Nanobody variants against an IraD/Gp25-like domain-containing protein

The starting nanobody covers a stretch of helix, neighbouring strands and nearby loops on the target, an IraD/Gp25-like domain-containing protein from Actinomycetota. This surface mixes hydrophobic and positively charged side chains. All structures here are computed, and outcomes reflect predicted interface quality rather than measured affinity.

Target sequence: MAFQKSRKLYLVPSTFGDEYDPDFAPQPSSLEELPDIEPWLKRFVVNLLEIWIGQRAPQQLSRWCHRAIYQELVRKIGSISTLPRVRKIYRSQPIEGVEEVTVTLRFGDRIRSLVLRFEGVDKRWLCTELFLI

Starting nanobody: QVQLQESGGGSVQPGGSLTLSCAASGYTFSTYDMGWFRQAPGKENEGVAAIDGEDGSTTYADSVKGRFTISRDNAKDTVYLRMNSLKPEDTAIYYCASLLWFDLSGYGVTYWGQGTQVTVSS

The two are predicted to dock like this:
């Protein structure tokens, strides 16, 4: 399963600290330029969990993760042993082009939350926050 | 290792019936939602039916509503697709799938079966 390509970045943490040269900053995308978030998000979560159980190469998500998030993803390869069951998904749009997502997951008898943030930039969704609590 | 094995395919005349089975092994079956997808020659894969692993809720593609019934037997780790009133348009390879997301999009599939052929022709 492949992600659609995007050409434009929303404002992401990479402008943090390095943003003083705006000619090289990622460019935010309008909603019309972005893939529909719901099908995209569903593919992203499947791929993410498959990476964490060691069944998918992490490079398949590298274009859709901020560099720091990609490094975290790679560190967690093999960190879960079975795929969980999705219980609930919560989405909010704090501003246009930003999606904050919490997916509650059942791992056997434990419930954990997968917390994600996506920014629409360069005509794609980019993961800028990712943690499992 | 997770395996999904379909059976029950075959050839029938229009208006006929078939029941497909999918036996699952290598994971806790009741943990996952399950679905059936199909692919006709030269066509894209499409979702047919899905069933929730906890409450047994079902959803169907519009093209099969009222004719097909998905069910599951968690004691046997098996999901079924009963297909009635079959039409030539139902001819396809049918795939069992486990689902992370409960829908027919295919974007939520985690494991695929090998497929079983269903042919509807006079």
């Amino acid at each position: 399963m492949a992600f659609q390509k995007s050409r434009k970045l929303y404002l992401v943490p990479s402008t943090f600290g390095d943003e003083y040269d705006p000619d090289f900053a990622p460019q935010p995308s309008s909603l019309e330029e972005l893939p529909d978030i719901e099908p995209w998000l569903k593919r992203f979560v499947v791929n993410l969990l498959e990476i964490w159980i060691g069944q998918r190469a992490p490079q398949q998500l590298s274009r859709w993760c901020h560099r720091a998030i990609y490094q975290e993803l790679v560190r967690k390869i093999g960190s879960i042993s079975t795929l969980p069951r999705v219980r609930k998904i919560y989405r909010s749009q704090p501003i246009e082009g930003v999606e904050e997502v919490t997916v509650t997951l059942r791992f056997g008898d434990r419930i954990r939350s997968l917390v994600l943030r996506f920014e629409g930039v360069d005509k794609r969704w980019l993961c800028t926050e990712l943690f499992l609590i | 290792q997770v395996q999904l094995q379909e059976s029950g395919g075959g050839s029938v005349q229009p208006g006929g019936s078939l029941t497909l089975s999918c036996a699952a092994s290598g994971y806790t079956f009741s943990t996952y939602d399950m679905g059936w997808f199909r692919q006709a020659p030269g066509k894209e894969n499409e979702g047919v039916a899905a069933i929730d692993g906890e409450d047994g809720s079902t959803t169907y593609a519009d093209s099969v509503k009222g004719r097909f019934t998905i069910s599951r037997d968690n004691a046997k780790d098996t999901v079924y697709l009963r297909m009635n009133s079959l039409k030539p348009e139902d001819t396809a390879i049918y795939y069992c799938a486990s689902l992370l997301w409960f829908d027919l999009s295919g974007y939520g599939v985690t494991y695929w079966g090998q497929g079983t052929q269903v042919t509807v022709s006079s």

Numbering is sequential along each chain, and all mutations are in the binder. Initially, the binder's Leu100 and Trp101 in CDR3 lie against a hydrophobic patch around the target's Val46 and Val86. The binder's Asp103 pairs with target Lys42, while its Asp33, Asp52 and Glu54 pair with target Arg85. This design is the first running best.

(1) Asp103→Gln in CDR3 is predicted to diminish binding greatly. The aspartate forms a salt bridge with Lys42 on the target's helix, whereas the glutamine variant cannot be placed reliably. Glutamine is polar but neutral, which suggests that the charge pair helps anchor the loop. The variant is discarded.

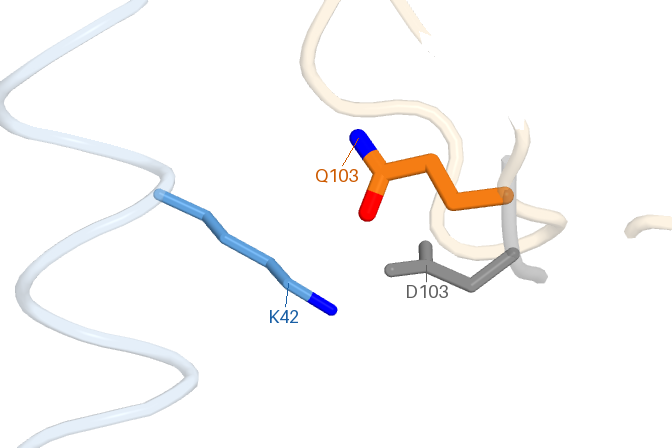
Asp103→Gln beside target Lys42, with the old side chain in gray, the new one in orange and target residues in blue. In every panel, a dashed line is a polar contact in that particular model; the text counts only contacts that most of the models share.

(2) Thr31→Val in CDR1 leaves predicted binding essentially unchanged. Threonine only grazes the target's Arg85, and valine hydrogen-bonds to it through the backbone. Such a bond needs no particular side chain, which may explain the indifference. The starting design remains the running best.

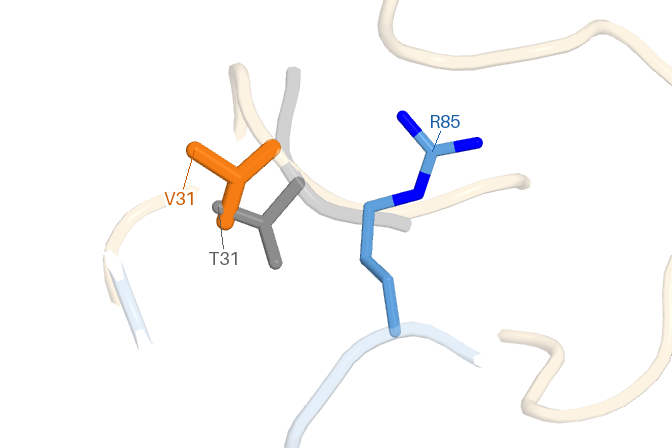
Thr31→Val near target Arg85.

(3) Asp52→Leu and Gly53→Tyr in CDR2, with Leu100→Met and Tyr107→Asp in CDR3, are predicted to boost binding. Position 52 gives up its salt bridge to target Arg85, but Tyr53 now packs against that arginine. Met100 keeps the target's Val46, Leu49 and Val86, trades Val45 for Leu83 and Pro84, and forms a backbone-to-backbone hydrogen bond with Val86. Asp107 retains the contact with target Pro39, adds Lys42 and forms a salt bridge with Arg43, a plausible fit to this basic region. The pose shifts, and the binder's Trp101 loses its hydrogen bond to the target's Lys42 backbone. No single mutation can be credited, and all four enter the running best.

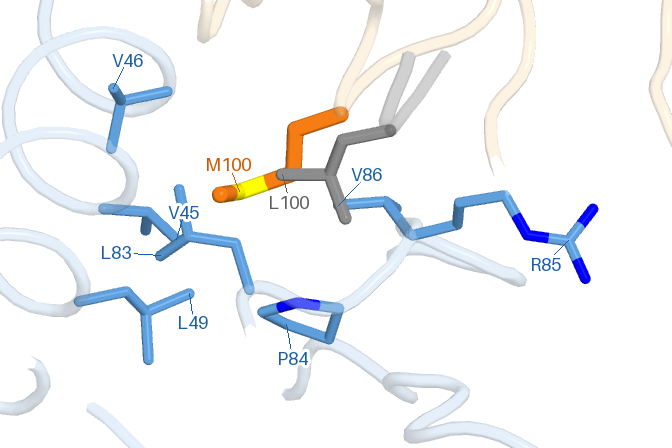
Leu100→Met among target Val46, Leu49, Leu83, Pro84 and Val86.

(4) For Asp33→Glu in CDR1 with Trp101→Phe in CDR3, the predicted effect is neutral. Glu33 preserves the salt bridge to target Arg85 and also packs against it, while the binder's Tyr53 loses that packing. Phe101 keeps tryptophan's contacts and adds target Ile89. Both mutations conserve the side chain's character, and the gains and losses may cancel. Neither is kept.

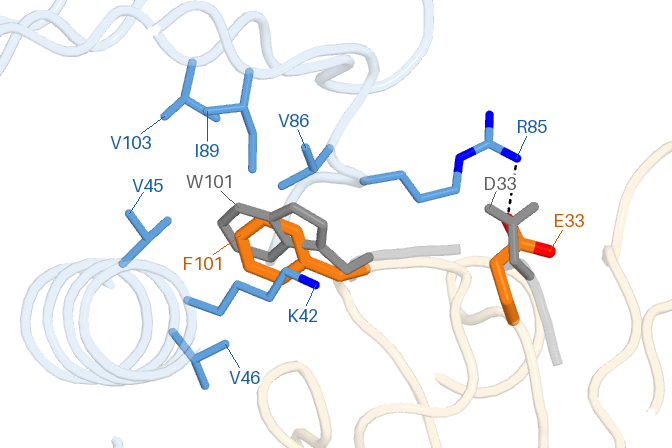
Trp101→Phe and Asp33→Glu with target Lys42, Val46, Arg85, Val86 and Ile89.

(5) The variant combining Tyr27→Asn and Tyr32→Arg in CDR1 with Asp103→Glu and Asp107→Glu in CDR3 is far inferior by the score. Position 27 loses its packing on target Thr82, while Arg32 gains a hydrogen bond to the backbone of target Leu83. Glu103 still pairs with the target's Lys42, but Glu107 exchanges the salt bridge to Arg43 for a backbone hydrogen bond. These modest changes do not clearly explain so large a drop. The running best stands.

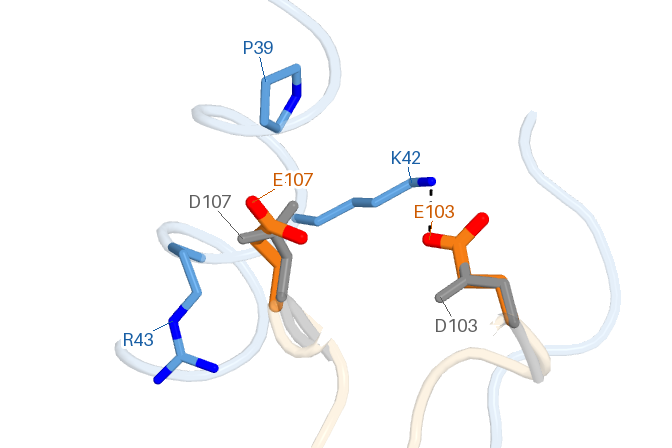
Asp107→Glu and Asp103→Glu beside target Pro39, Lys42 and Arg43.

(6) Trp101→Ile and Thr110→His, both in CDR3, have a positive predicted effect. The smaller isoleucine releases target Val45 but still packs on Lys42, Val46 and Val86. Threonine rested on target Leu83, whereas histidine hydrogen-bonds to the target's Glu50 and Gln55. These polar contacts may outweigh some lost packing by the binder's Met100 and Tyr111, although the two mutations are not tested separately. Both are carried forward.

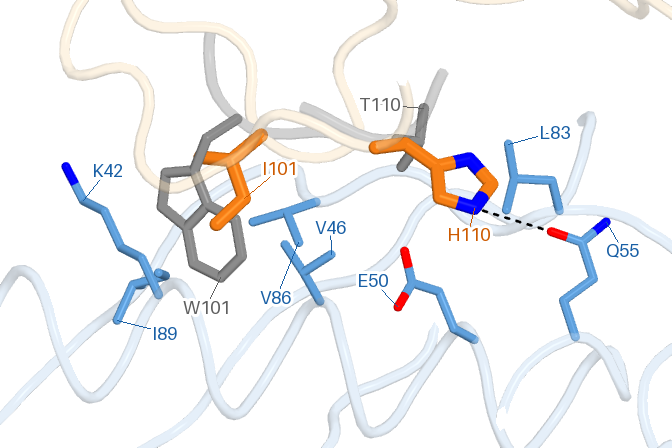
Trp101→Ile and Thr110→His with target Lys42, Val46, Glu50, Gln55, Leu83 and Val86.

(7) Asp33→Trp in CDR1, together with Met100→Trp, Ile101→Val and Asp107→Met in CDR3, is predicted to diminish binding sharply. No dependable binding arrangement emerges. The variant removes the acid paired with target Arg85 and the one beside Lys42 and Arg43, and it reshapes both side chains on the hydrophobic patch. Lost charge or crowding could be responsible. The set is dropped.

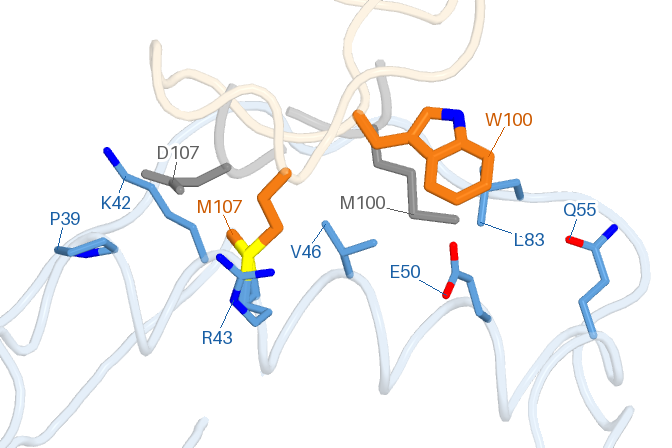
Met100→Trp and Asp107→Met near target Pro39, Lys42, Arg43, Val46 and Leu83.

(8) With Tyr32→Gly in CDR1 and Gly108→Glu in CDR3, the variant is inferior by the score. Position 32 stops packing on target Leu83. Glu108 contacts the target's helix far more than glycine did and forms a salt bridge with Arg43. The pose shifts: the binder's Ser105 and Asp107 gain bonds to target Lys42, and its Phe102 gains a backbone bond to target Val86. However, its Asp33 and Glu54 lose their salt bridges to target Arg85, and its Met100 leaves target Leu49. The new contacts apparently do not repay these losses, and the running best is unchanged.

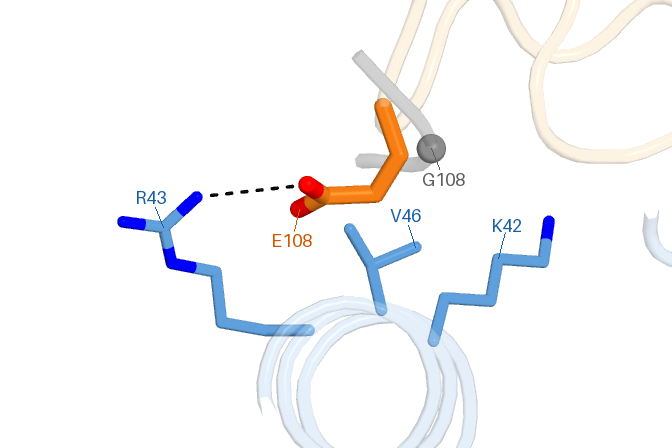
Gly108→Glu beside target Lys42, Arg43 and Val46.

(9) The predicted effect of Met100→Pro with His110→Asp, both in CDR3, is strongly negative. The model finds no convincing placement. Met100 packed on the hydrophobic patch and bonded to the backbone of target Val86, whereas proline lacks an amide hydrogen and restricts the loop. Aspartate would put a negative charge near target Glu50, previously a partner of the histidine. Either could disrupt the interface, and neither is retained.

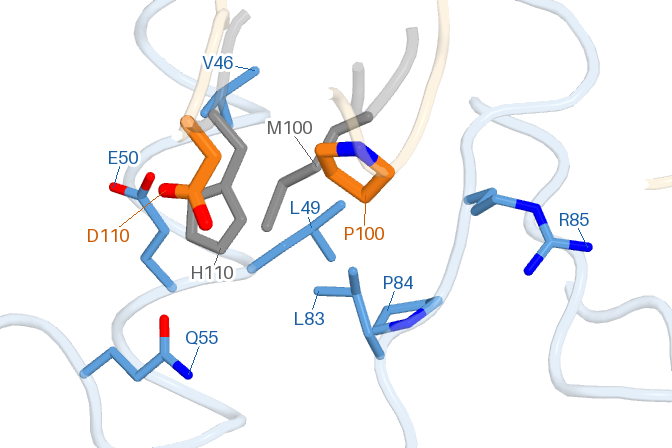
Met100→Pro and His110→Asp, laid onto the earlier design's pose, near target Val46, Leu49, Glu50, Gln55 and Leu83.

(10) Ile101→Tyr, Asp107→Glu, Gly108→Gln and Tyr111→Phe, all in CDR3, make a variant that is markedly inferior by the score. Its position on the target is uncertain. Phe111 lacks the hydroxyl that probably bonded to target Gln55, and larger side chains at 107 and 108 may crowd the helix. Bulk at 101 is a weaker explanation, since tryptophan and phenylalanine fit there earlier. The running best stays.

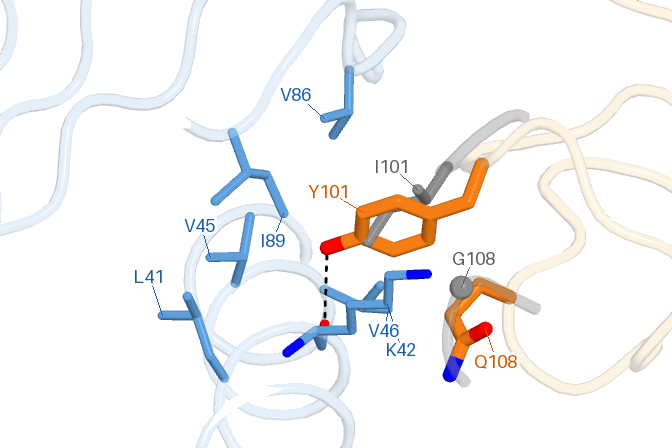
Ile101→Tyr and Gly108→Gln near target Lys42, Val45, Val46, Val86 and Ile89.

(11) Tyr32→Ser in CDR1 and Glu54→Asp in CDR2 are together predicted to boost binding. Serine gives up tyrosine's packing on target Leu83 and finds no lasting partner. The shorter Asp54 keeps the salt bridge to target Arg85 but no longer packs against it. Since contacts are only lost, they do not explain the gain. This variant becomes the running best.

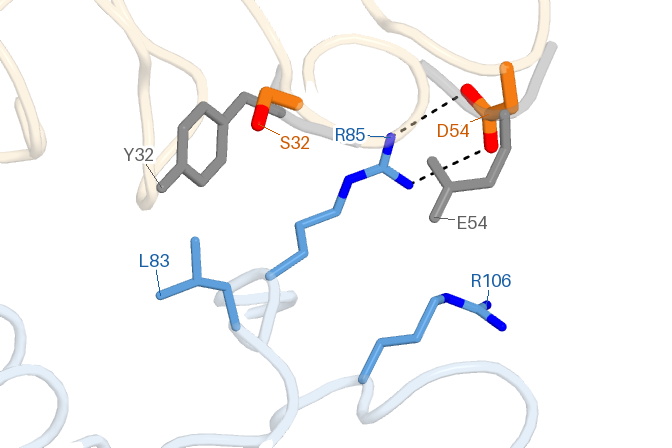
Glu54→Asp and Tyr32→Ser near target Leu83, Arg85 and Arg106.

(12) Asp54→Tyr in CDR2 with Asp107→Tyr in CDR3 has a negative predicted effect. Tyr107 reproduces aspartate's packing on target Pro39, Lys42 and Arg43, and its backbone bond to Arg43. Tyr54 loses the salt bridge to target Arg85, and the binder's Tyr53 also disengages. A weaker hold on Arg85 is the likelier cause, though the lost charge at 107 may contribute. Both mutations are set aside.

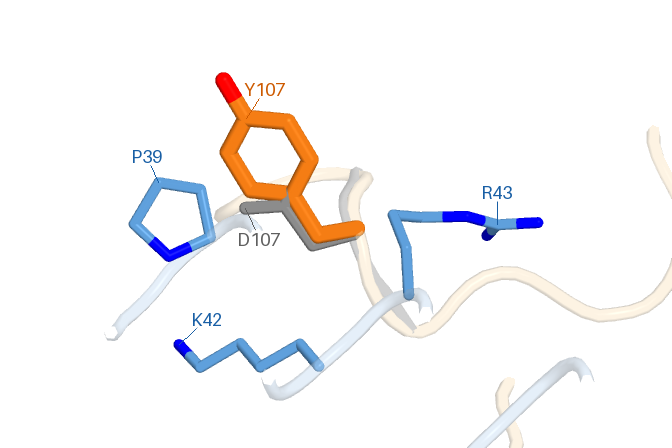
Asp107→Tyr beside target Pro39, Lys42 and Arg43.

(13) Ile101→Leu, Asp103→Gln, Gly106→Ser and Asp107→Tyr, all in CDR3, are predicted to diminish binding severely. The complex cannot be modelled with confidence. Asp103→Gln removes the salt bridge to target Lys42 and had the same effect alone in variant 1, so it may suffice here. Little can be inferred about the other mutations, and none is kept.

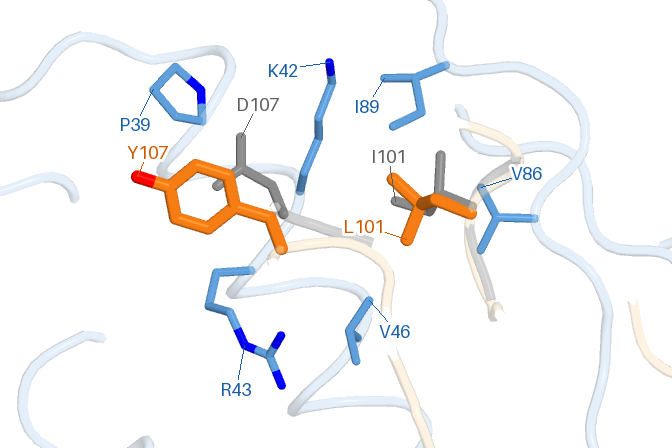
Asp107→Tyr and Ile101→Leu near target Pro39, Lys42, Arg43, Val46 and Val86.

(14) Met100→Leu in CDR3, which restores the starting residue, is superior by the score. Leucine keeps the packing on target Val46 and Leu49 and the backbone bond with Val86. It also reaches target Leu83, which methionine no longer touches in the running best. Its branched, less flexible side chain may fit the patch more snugly. The mutation is carried forward.

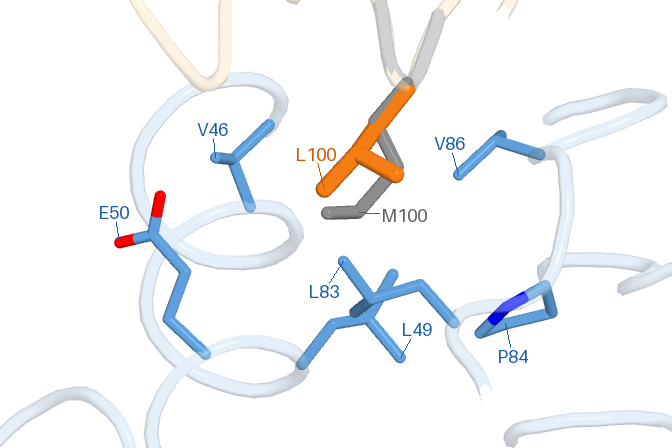
Met100→Leu among target Val46, Leu49, Leu83 and Val86.

(15) For His110→Phe in CDR3, the predicted effect is negative. Phenylalanine still packs on the target's Glu50 and Leu83 but cannot make histidine's hydrogen bonds to Glu50 and Gln55. The binder's Ile101 also loses contact with target Val46. The comparison suggests that the ring's polar nitrogens matter here, and histidine stays.

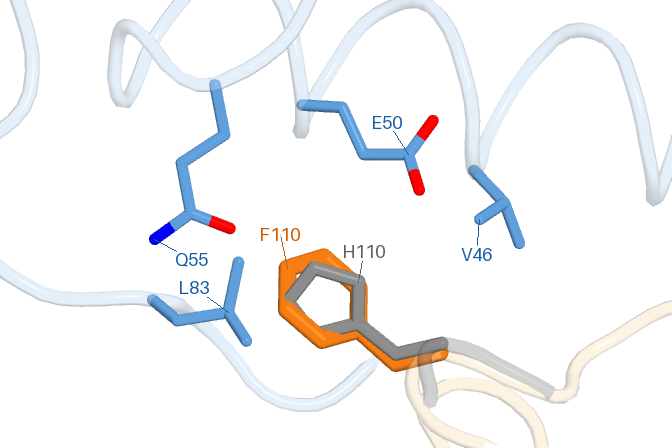
His110→Phe near target Val46, Glu50, Gln55 and Leu83.

Variant 14 is the overall best, far superior to the start by the score, with a confidently predicted interface. It carries Tyr32→Ser, Asp52→Leu, Gly53→Tyr, Glu54→Asp, Trp101→Ile, Tyr107→Asp and Thr110→His.

Final nanobody: QVQLQESGGGSVQPGGSLTLSCAASGYTFSTSDMGWFRQAPGKENEGVAAILYDDGSTTYADSVKGRFTISRDNAKDTVYLRMNSLKPEDTAIYYCASLLIFDLSGDGVHYWGQGTQVTVSS

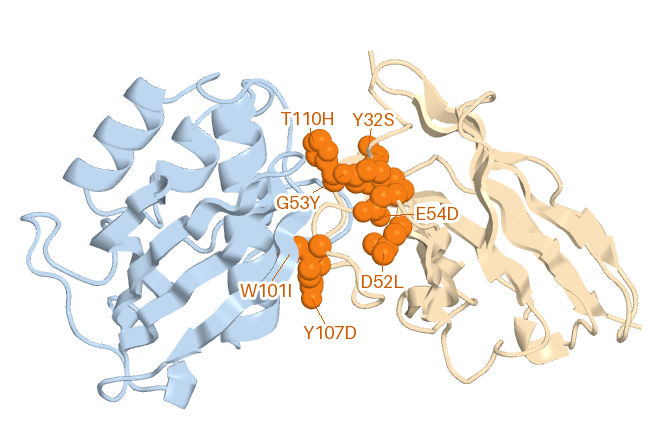
The final complex, with the target in pale blue, the binder in pale orange and side chains that differ from the start as orange spheres.

Against this target, the predictions favor a hydrophobic centre with polar anchors around it. The binder's Leu100 and Ile101 cover the target's Val46, Leu49, Leu83 and Val86, with leucine preferred to methionine at 100 and a backbone bond from that position to Val86. The binder's Asp103 pairs with target Lys42, and its Asp107 lies against target Pro39, Lys42 and Arg43. Target Arg85 is held by acids at binder positions 33 and 54 and by Tyr53. Hydrogen-bonding rings suit the remaining edge, where the binder's His110 meets target Glu50 and Gln55 and its Tyr111 meets Gln55.

The predictions most directly disfavor replacing the charge at 103 with glutamine or the polar ring at 110 with phenylalanine. Less certainly, because the evidence comes from combined mutations, they disfavor proline or tryptophan at 100, an acid at 110, larger residues at 108, and changes that break the salt bridges from 33 and 54 to target Arg85.